# Tuning a nanobody against a bacterial thioesterase domain

The target is a thioesterase domain-containing protein from Pseudomonadota. The site is a patch of beta strands and adjoining loops, mixing hydrophobic and charged side chains. Our binder is a nanobody, numbered sequentially along its chain.

Target sequence: MSERFFEAIAAGKLPPPECAKTLGLEIIAYDLDAHTVELGFDGKPEFANPIGIVQGGFLSAMLDDCMGLASATMMNVGEFAPTLALNVQFHRPAKIGKLKGFGRVTMRGKEIFHLAGELFQDDKLVATANATSLFRKIAL

Starting nanobody: QVQLQESGGGLVQPGGSLRLSCAASGSSISNYALGWYRQPPGKQREWVATIGIPGFTAYADSVKGRFAISRDNAKNTVYLQMNDLKPEDTAVYYCNADKDGVESWGQGTQVTVSS

Here is the predicted structure of the unmutated complex.
């Protein structure tokens, strides 16, 4: 039987992808019943615009990771769910420094995940997102 | 322009519980991030908890596991459930609403935890 995605992570079997290293992704917590994740990220200086604010594109990538890992709470190794649509609203500028992100599966259809994400810096909500993704199996 | 009014403060013994409410008027809170802050005697205001627009929550380390923030958009109200209260939780508690960096604050409600 296929191994669950988060069982493989817990066993140290899945190396982090390069994009996760770039974003400074850290898994802080997850809930396999609620299908939620809590992640840490680095708002690095190289992500900043000329006035020292982390570019929205990098925040969007962080939110995409939050929602992608939330969908992975329902998946096995060898399954994936490429993002079809990503909608991000920016509520406050994010400074260089640590961010905390959350992701949740809001609904799972037969082939489509519906996802929500939020990104915080300290006490402030900096961005929110919704996404859809398409569930796929490699071994069909 | 959202106006905020806190209630539910009072005197409680250590280990006790209180539930704070923050009623909003003038605008729906549905598009606001909402938070609780506190000012202990002789100290600066400090953050307690924040609840986002879809409803994820974040907490200061000192209250994590003991306090729970929630929102009821239909009642235009945000809550703070405070459990296992300690003397160091004594403070004036303030409600905050934040829409795209524009903040509104309530007047505060006193919580006193007395041994």
């Amino acid at each position: 039987m296929s191994e669950r995605f988060f069982e493989a992570i817990a066993a140290g079997k899945l190396p982090p992808p390069e994009c996760a290293k770039t974003l400074g992704l850290e898994i802080i917590a997850y809930d396999l019943d609620a299908h939620t994740v809590e992640l840490g990220f680095d708002g690095k200086p190289e992500f900043a615009n000329p006035i020292g604010i982390v570019q929205g594109g990098f925040l969007s990538a962080m939110l995409d990771d939050c929602m992608g890992l939330a969908s992975a709470t329902m998946m096995n190794v060898g399954e994936f769910a490429p993002t079809l649509a990503l909608n991000v609203q920016f509520h406050r500028p994010a400074k260089i420094g640590k961010l905390k992100g959350f992701g949740r599966v809001t609904m799972r259809g037969k082939e489509i995940f519906h996802l929500a994400g939020e990104l915080f810096q300290d006490d402030k909500l900096v961005a929110t997102a919704n996404a859809t993704s398409l569930f796929r199996k490699i071994a069909l | 322009q959202v106006q905020l009014q806190e209630s539910g403060g009072g005197l409680v013994q250590p280990g006790g519980s209180l539930r704070l409410s923050c009623a909003a008027s003038g605008s729906s809170i549905s598009n606001y991030a909402l938070g609780w802050y506190r000012q202990p005697p002789g100290k600066q205001r400090e953050w307690v908890a924040t609840i986002g627009i879809p409803g994820f929550t974040a907490y200061a380390d000192s209250v994590k596991g003991r306090f729970a923030i929630s929102r009821d958009n239909a009642k235009n109200t945000v809550y703070l459930q405070m459990n296992d209260l300690k003397p160091e939780d004594t403070a004036v508690y303030y409600c905050n609403a934040d829409k795209d960096g524009v903040e509104s604050w309530g007047q505060g409600t006193q919580v006193t935890v007395s041994s």

Every structure and outcome here is a computational prediction, and none comes from an assay. Each variant carries one nanobody mutation and is compared with the reference, the best design so far.

## The edge of CDR2

Q: Is T57I predicted to make a stronger binder, a weaker one, or no difference?

A: A weaker one. Thr57 only grazes the target's Phe102, and with isoleucine the complex cannot be modelled reliably. So faint a contact does not explain the loss.

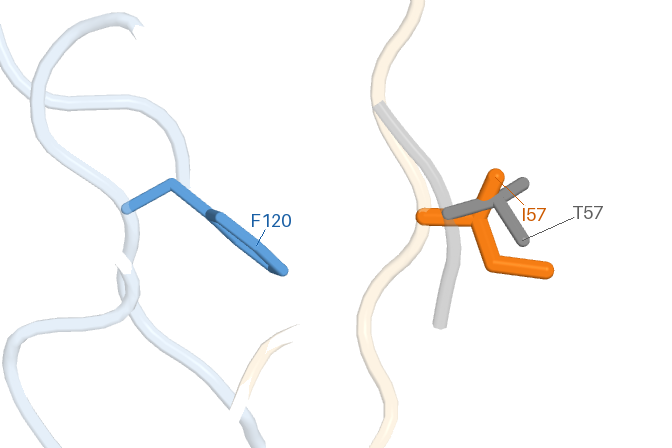
T57I overlaid on the reference pose near the target's Phe120, with the old side chain gray, the new one orange and target residues blue. Dashes in these pictures mark polar contacts in a single prediction; the text counts only contacts that most of the models share.

## CDR3 and the target's loops

Q: Does D98N improve predicted recognition of the target?

A: No, recognition worsens. Asp98 forms a salt bridge with the target's Arg92. Asparagine is similar in shape but neutral, and leaves the binding pose uncertain, suggesting that the charge matters.

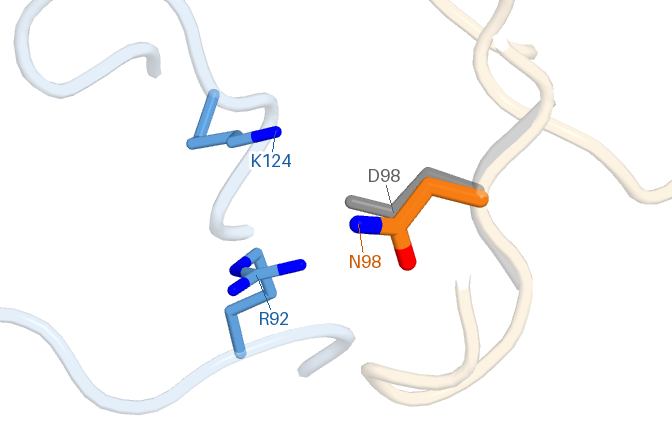
D98N overlaid on the reference pose, beside the target's Arg92 and Lys124.

Q: Does D98W give better predicted affinity than the reference?

A: No, poorer affinity. Tryptophan could in principle stack against the target's Arg92, but no dependable pose emerges. A large ring seems a poor substitute for the salt bridge.

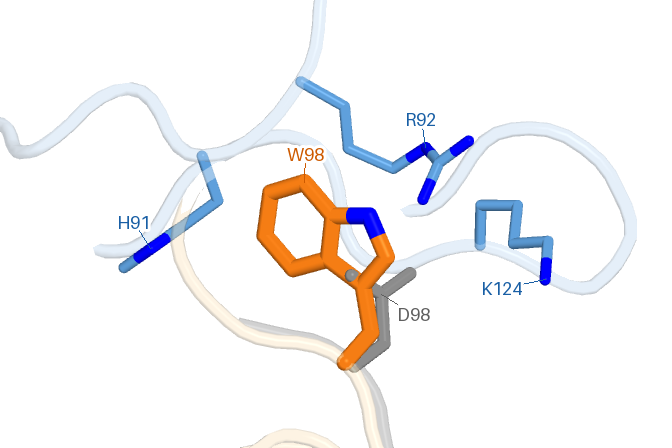
D98W overlaid on the reference pose, with the target's His91, Arg92 and Lys124.

Q: Where does the prediction put N96D: stronger, weaker or unchanged?

A: Weaker. Asn96 brushes the target's Lys124, so an acid might seem a natural partner, yet the variant's placement is uncertain. Perhaps another negative charge sits badly near the nanobody's Asp98 and Glu103.

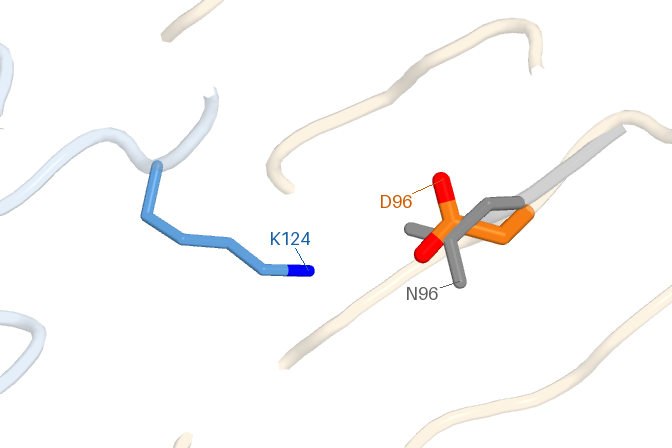
N96D overlaid on the reference pose, next to the target's Lys124.

Q: Is D100L expected to improve recognition?

A: No, recognition is essentially unaffected. Asp100 hydrogen-bonds to the target's His91, whereas leucine rests against His91 and Gln89. The new packing may offset the lost bond. The starting design remains the reference.

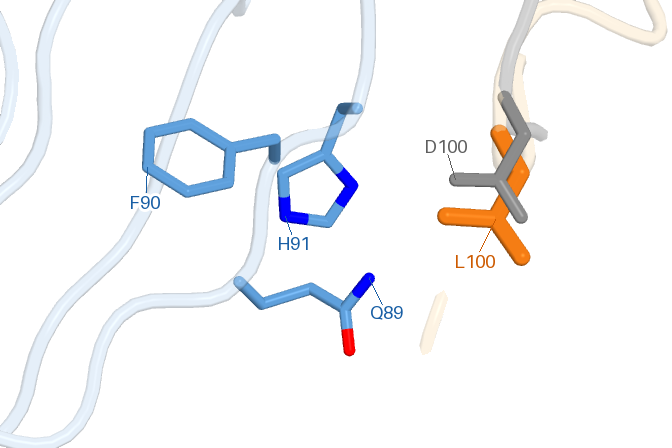
D100L with the target's Gln89, Phe90 and His91.

## CDR2 and the strands

Q: Does A58M raise predicted affinity above the reference?

A: Yes, by a wide margin. Ala58 makes no consistent contact, while methionine reaches the target's Phe102, Phe120 and Asp123. It probably covers an aromatic surface that alanine is too short to use. This variant becomes the reference.

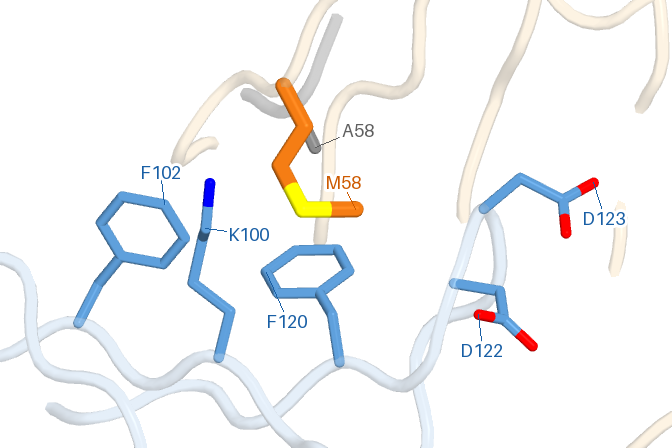
A58M among the target's Lys100, Phe102, Phe120, Asp122 and Asp123.

Q: Does T50W sort as a stronger, weaker or unchanged binder in the prediction?

A: Much weaker. Thr50 lies against the target's Phe120 and hydrogen-bonds to the backbone of Asp123. With tryptophan there is no trustworthy pose, plausibly because the ring is too large for this spot.

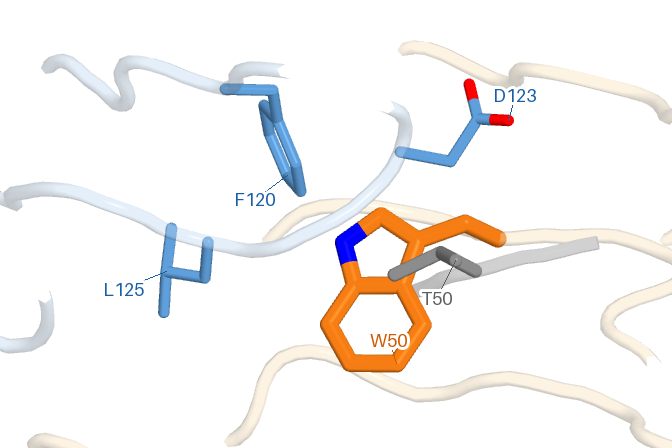
T50W with the target's Phe120, Asp123 and Leu125.

Q: Does T57W improve modelled recognition?

A: No, recognition worsens sharply. Like threonine, tryptophan merely skims the target's Phe102. The nanobody's Phe56 gains contact with Gly117, but Gly55 and Phe56 both lose their backbone hydrogen bonds to the target's Glu118. The mutation appears to disturb the loop while adding little itself.

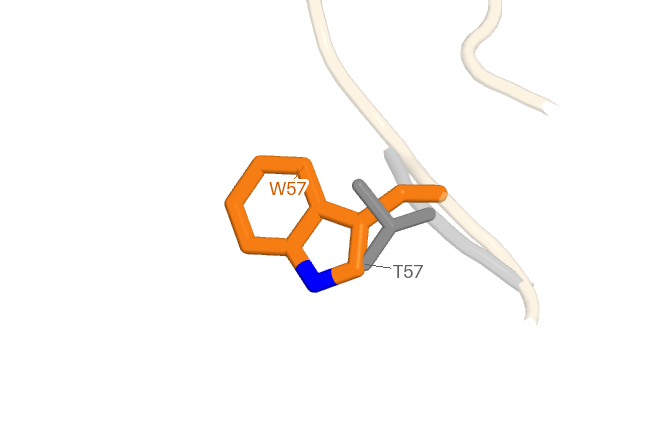
T57W, with no target residue near enough to be drawn.

Q: Is G52N predicted to have better affinity than the reference?

A: No, far poorer. Gly52 sits lightly against the target's Glu118, Phe120 and Leu125, and asparagine leaves the pose in doubt. There may be no room for a side chain, or the loop may need glycine's flexibility.

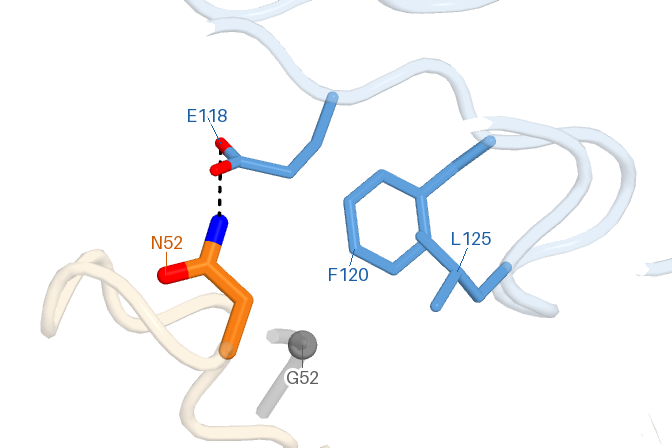
G52N beside the target's Glu118, Phe120 and Leu125.

Q: And G52Y: is predicted binding stronger, weaker or the same?

A: Much weaker. Tyrosine might suit the target's hydrophobic Phe120 and Leu125, but again no reliable complex appears. A polar and an aromatic replacement both fare badly, pointing to a need for glycine itself.

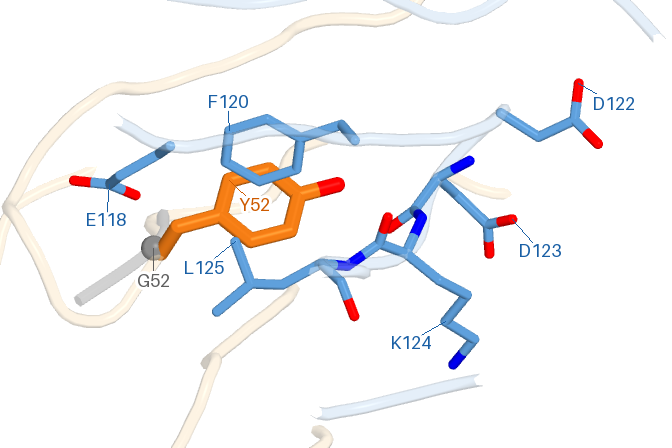
G52Y overlaid on the reference pose, with the target's Glu118, Phe120 and Asp122 through Leu125.

Q: Does F56Y confer better predicted recognition?

A: No, far worse. Phe56 nestles against the target's Thr36, Phe102, Gly103, Arg104 and Glu118, with a backbone hydrogen bond to Glu118. One added hydroxyl makes the pose uncertain, suggesting a snug fit with little room for a polar tip.

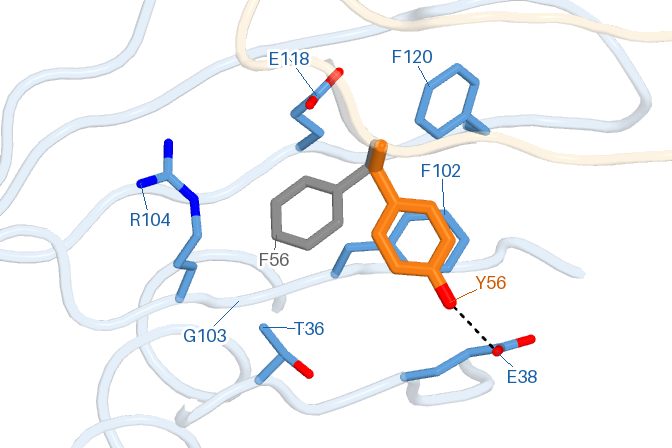
F56Y among the target's Thr36, Glu38, Phe102, Gly103, Arg104, Glu118 and Phe120.

Q: Does I53F beat the reference on computed affinity?

A: No, affinity is about equal. Ile53 touches the target's Leu125 and makes a backbone hydrogen bond to Glu118. Phenylalanine keeps Leu125 and adds His91 and Thr128, but that bond disappears, as does the contact between the nanobody's Met58 and the target's Asp123. Gains and losses seem to cancel.

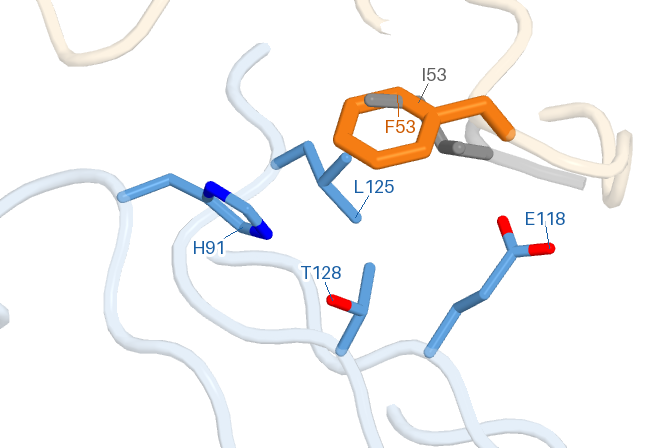
I53F with the target's His91, Glu118, Leu125 and Thr128.

Q: Which bin does the prediction give T50R: stronger, weaker or no change?

A: Weaker, and greatly so. Arginine preserves threonine's contacts with the target's Phe120 and Asp123 but brings a positive charge close to Lys124. The nanobody's Ile53, Pro54 and Phe56 gain contacts, while its Tyr37 loses packing against Asp123 and Gly55 its bond to Glu118. Repulsion may contribute, though bulk would account for both this result and T50W.

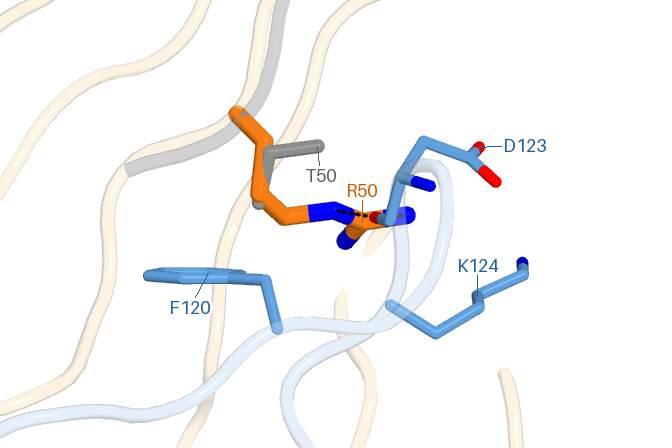
T50R with the target's Phe120, Asp123 and Lys124.

Q: Does M58V improve recognition in the model?

A: Yes, recognition improves. Valine keeps the target's Phe102 and Phe120, although both it and the nanobody's Tyr37 give up packing against Asp123. The contacts alone do not explain the gain, but a compact, branched side chain may cover the rings with less flexibility to lose. Val58 joins the reference.

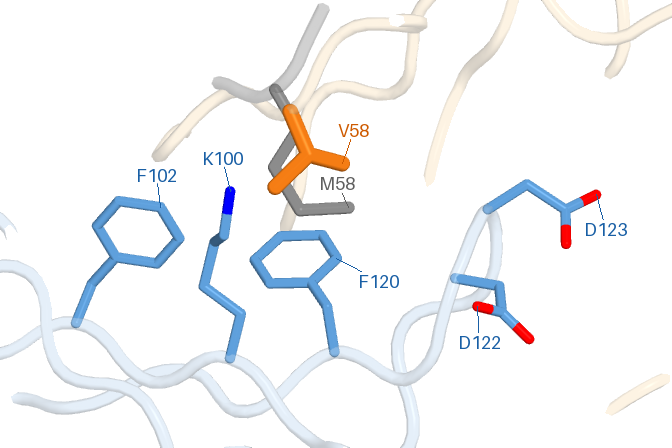
M58V among the target's Lys100, Phe102, Phe120, Asp122 and Asp123.

## CDR3 and the CDR2 turn

Q: With Val58 in place, does D98W give better predicted affinity?

A: No, far poorer. The mutation again removes the salt bridge to the target's Arg92 and leaves no credible pose. Better packing in CDR2 apparently cannot compensate.

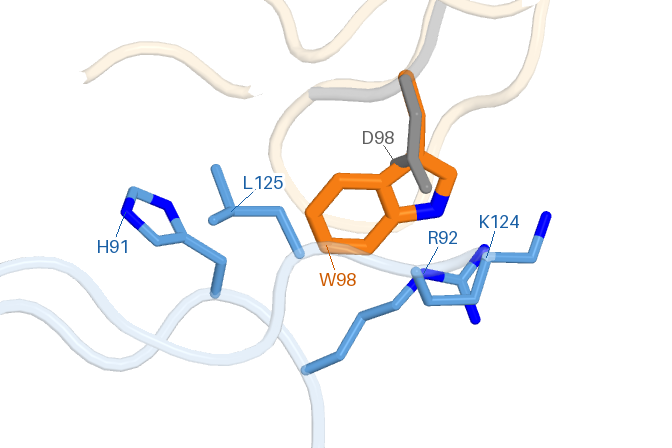
D98W overlaid on the reference pose, with the target's His91, Arg92, Lys124 and Leu125.

Q: Is P54L, in the CDR2 turn, modelled as stronger, weaker or unchanged?

A: Stronger. Pro54 hardly meets the target's Arg104 and Glu118. Leucine makes backbone hydrogen bonds to both and leans on Glu118 and Thr128. The nanobody's Ile53 gains contact with His91 and Thr128, and its Phe56 trades Thr36 for Gly117, though Gly55 loses its bond to Glu118.

Replacing proline frees a backbone NH and relaxes the turn, which may let it settle against the strands. Leu54 is carried into the reference.

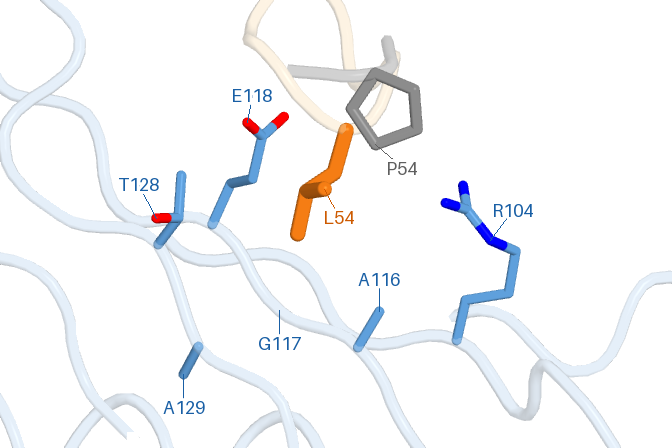
P54L with the target's Arg104, Ala116, Gly117, Glu118, Thr128 and Ala129.

Q: Does D100Q improve predicted recognition?

A: No, it is about the same. Glutamine touches the target's His91 without aspartate's hydrogen bond, and the nanobody's Ile53 loses contact with Thr128. As with leucine here, the bond looks dispensable.

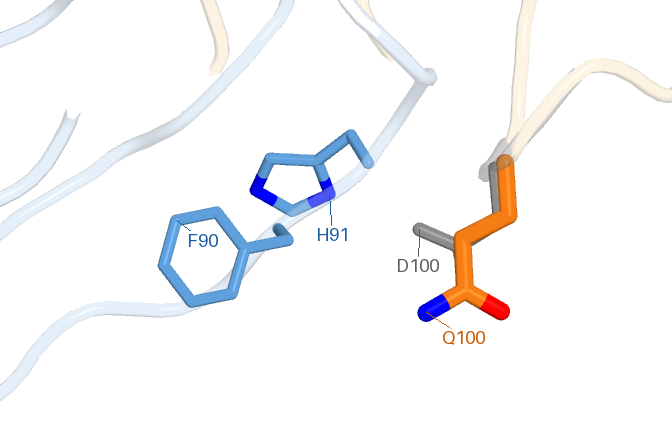
D100Q beside the target's Phe90 and His91.

Q: Alongside Val58 and Leu54, does F56Y give better expected affinity than the reference?

A: No, poorer affinity. This time a pose is resolved. Tyrosine retains the target's Phe102, Phe120 and Glu118, backbone bond included, but loses Gly103, Arg104 and Gly117. The nanobody's Gly55 regains its bond to Glu118. The hydroxyl seems to keep the ring from seating fully.

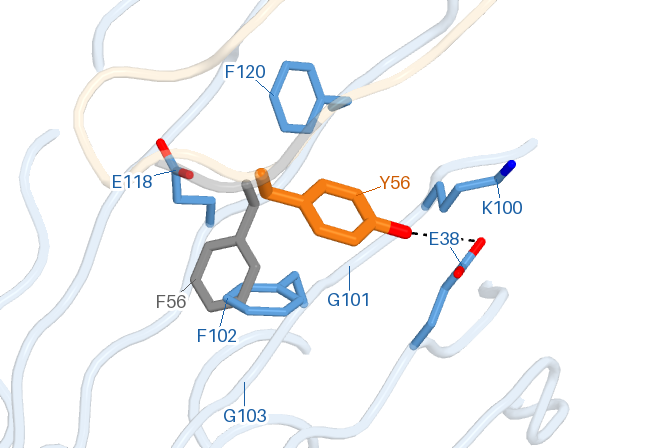
F56Y among the target's Glu38, Lys100 through Gly103, Glu118 and Phe120.

## What this target wants

The best design carries A58V and P54L. It is predicted to bind far better than the starting nanobody, with a confidently modelled interface.

Final nanobody: QVQLQESGGGLVQPGGSLRLSCAASGSSISNYALGWYRQPPGKQREWVATIGILGFTVYADSVKGRFAISRDNAKNTVYLQMNDLKPEDTAVYYCNADKDGVESWGQGTQVTVSS

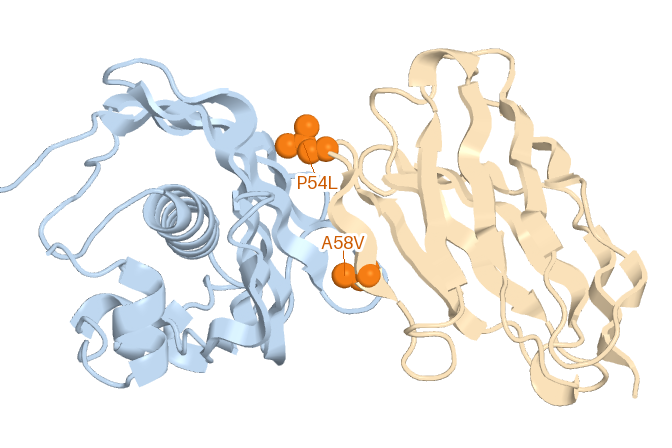
The final complex, with the target pale blue, the nanobody pale orange and the mutated side chains as orange spheres.

The predictions favor a CDR2 that lies close against the target's strands. They prefer phenylalanine at nanobody position 56, over the target's Phe102 to Arg104, and a compact hydrophobe at 58, against Phe102 and Phe120. Leucine at 54 suits a turn whose backbone bonds to Arg104 and Glu118. Position 53 accepts isoleucine or phenylalanine against Leu125.

In CDR3, they favor an acid at 98 to pair with the target's Arg92, while position 100 tolerates aspartate, leucine or glutamine. The nanobody's Glu103 also bridges to Arg92 and Lys124, and its framework Tyr37 and Trp47 meet the loop around Asp123, though these positions are untested.

The predictions argue against replacing the nanobody's Gly52, adding bulk at Thr50, putting larger hydrophobes at Thr57, adding a hydroxyl at Phe56, placing an acid at Asn96 or removing the charge from Asp98.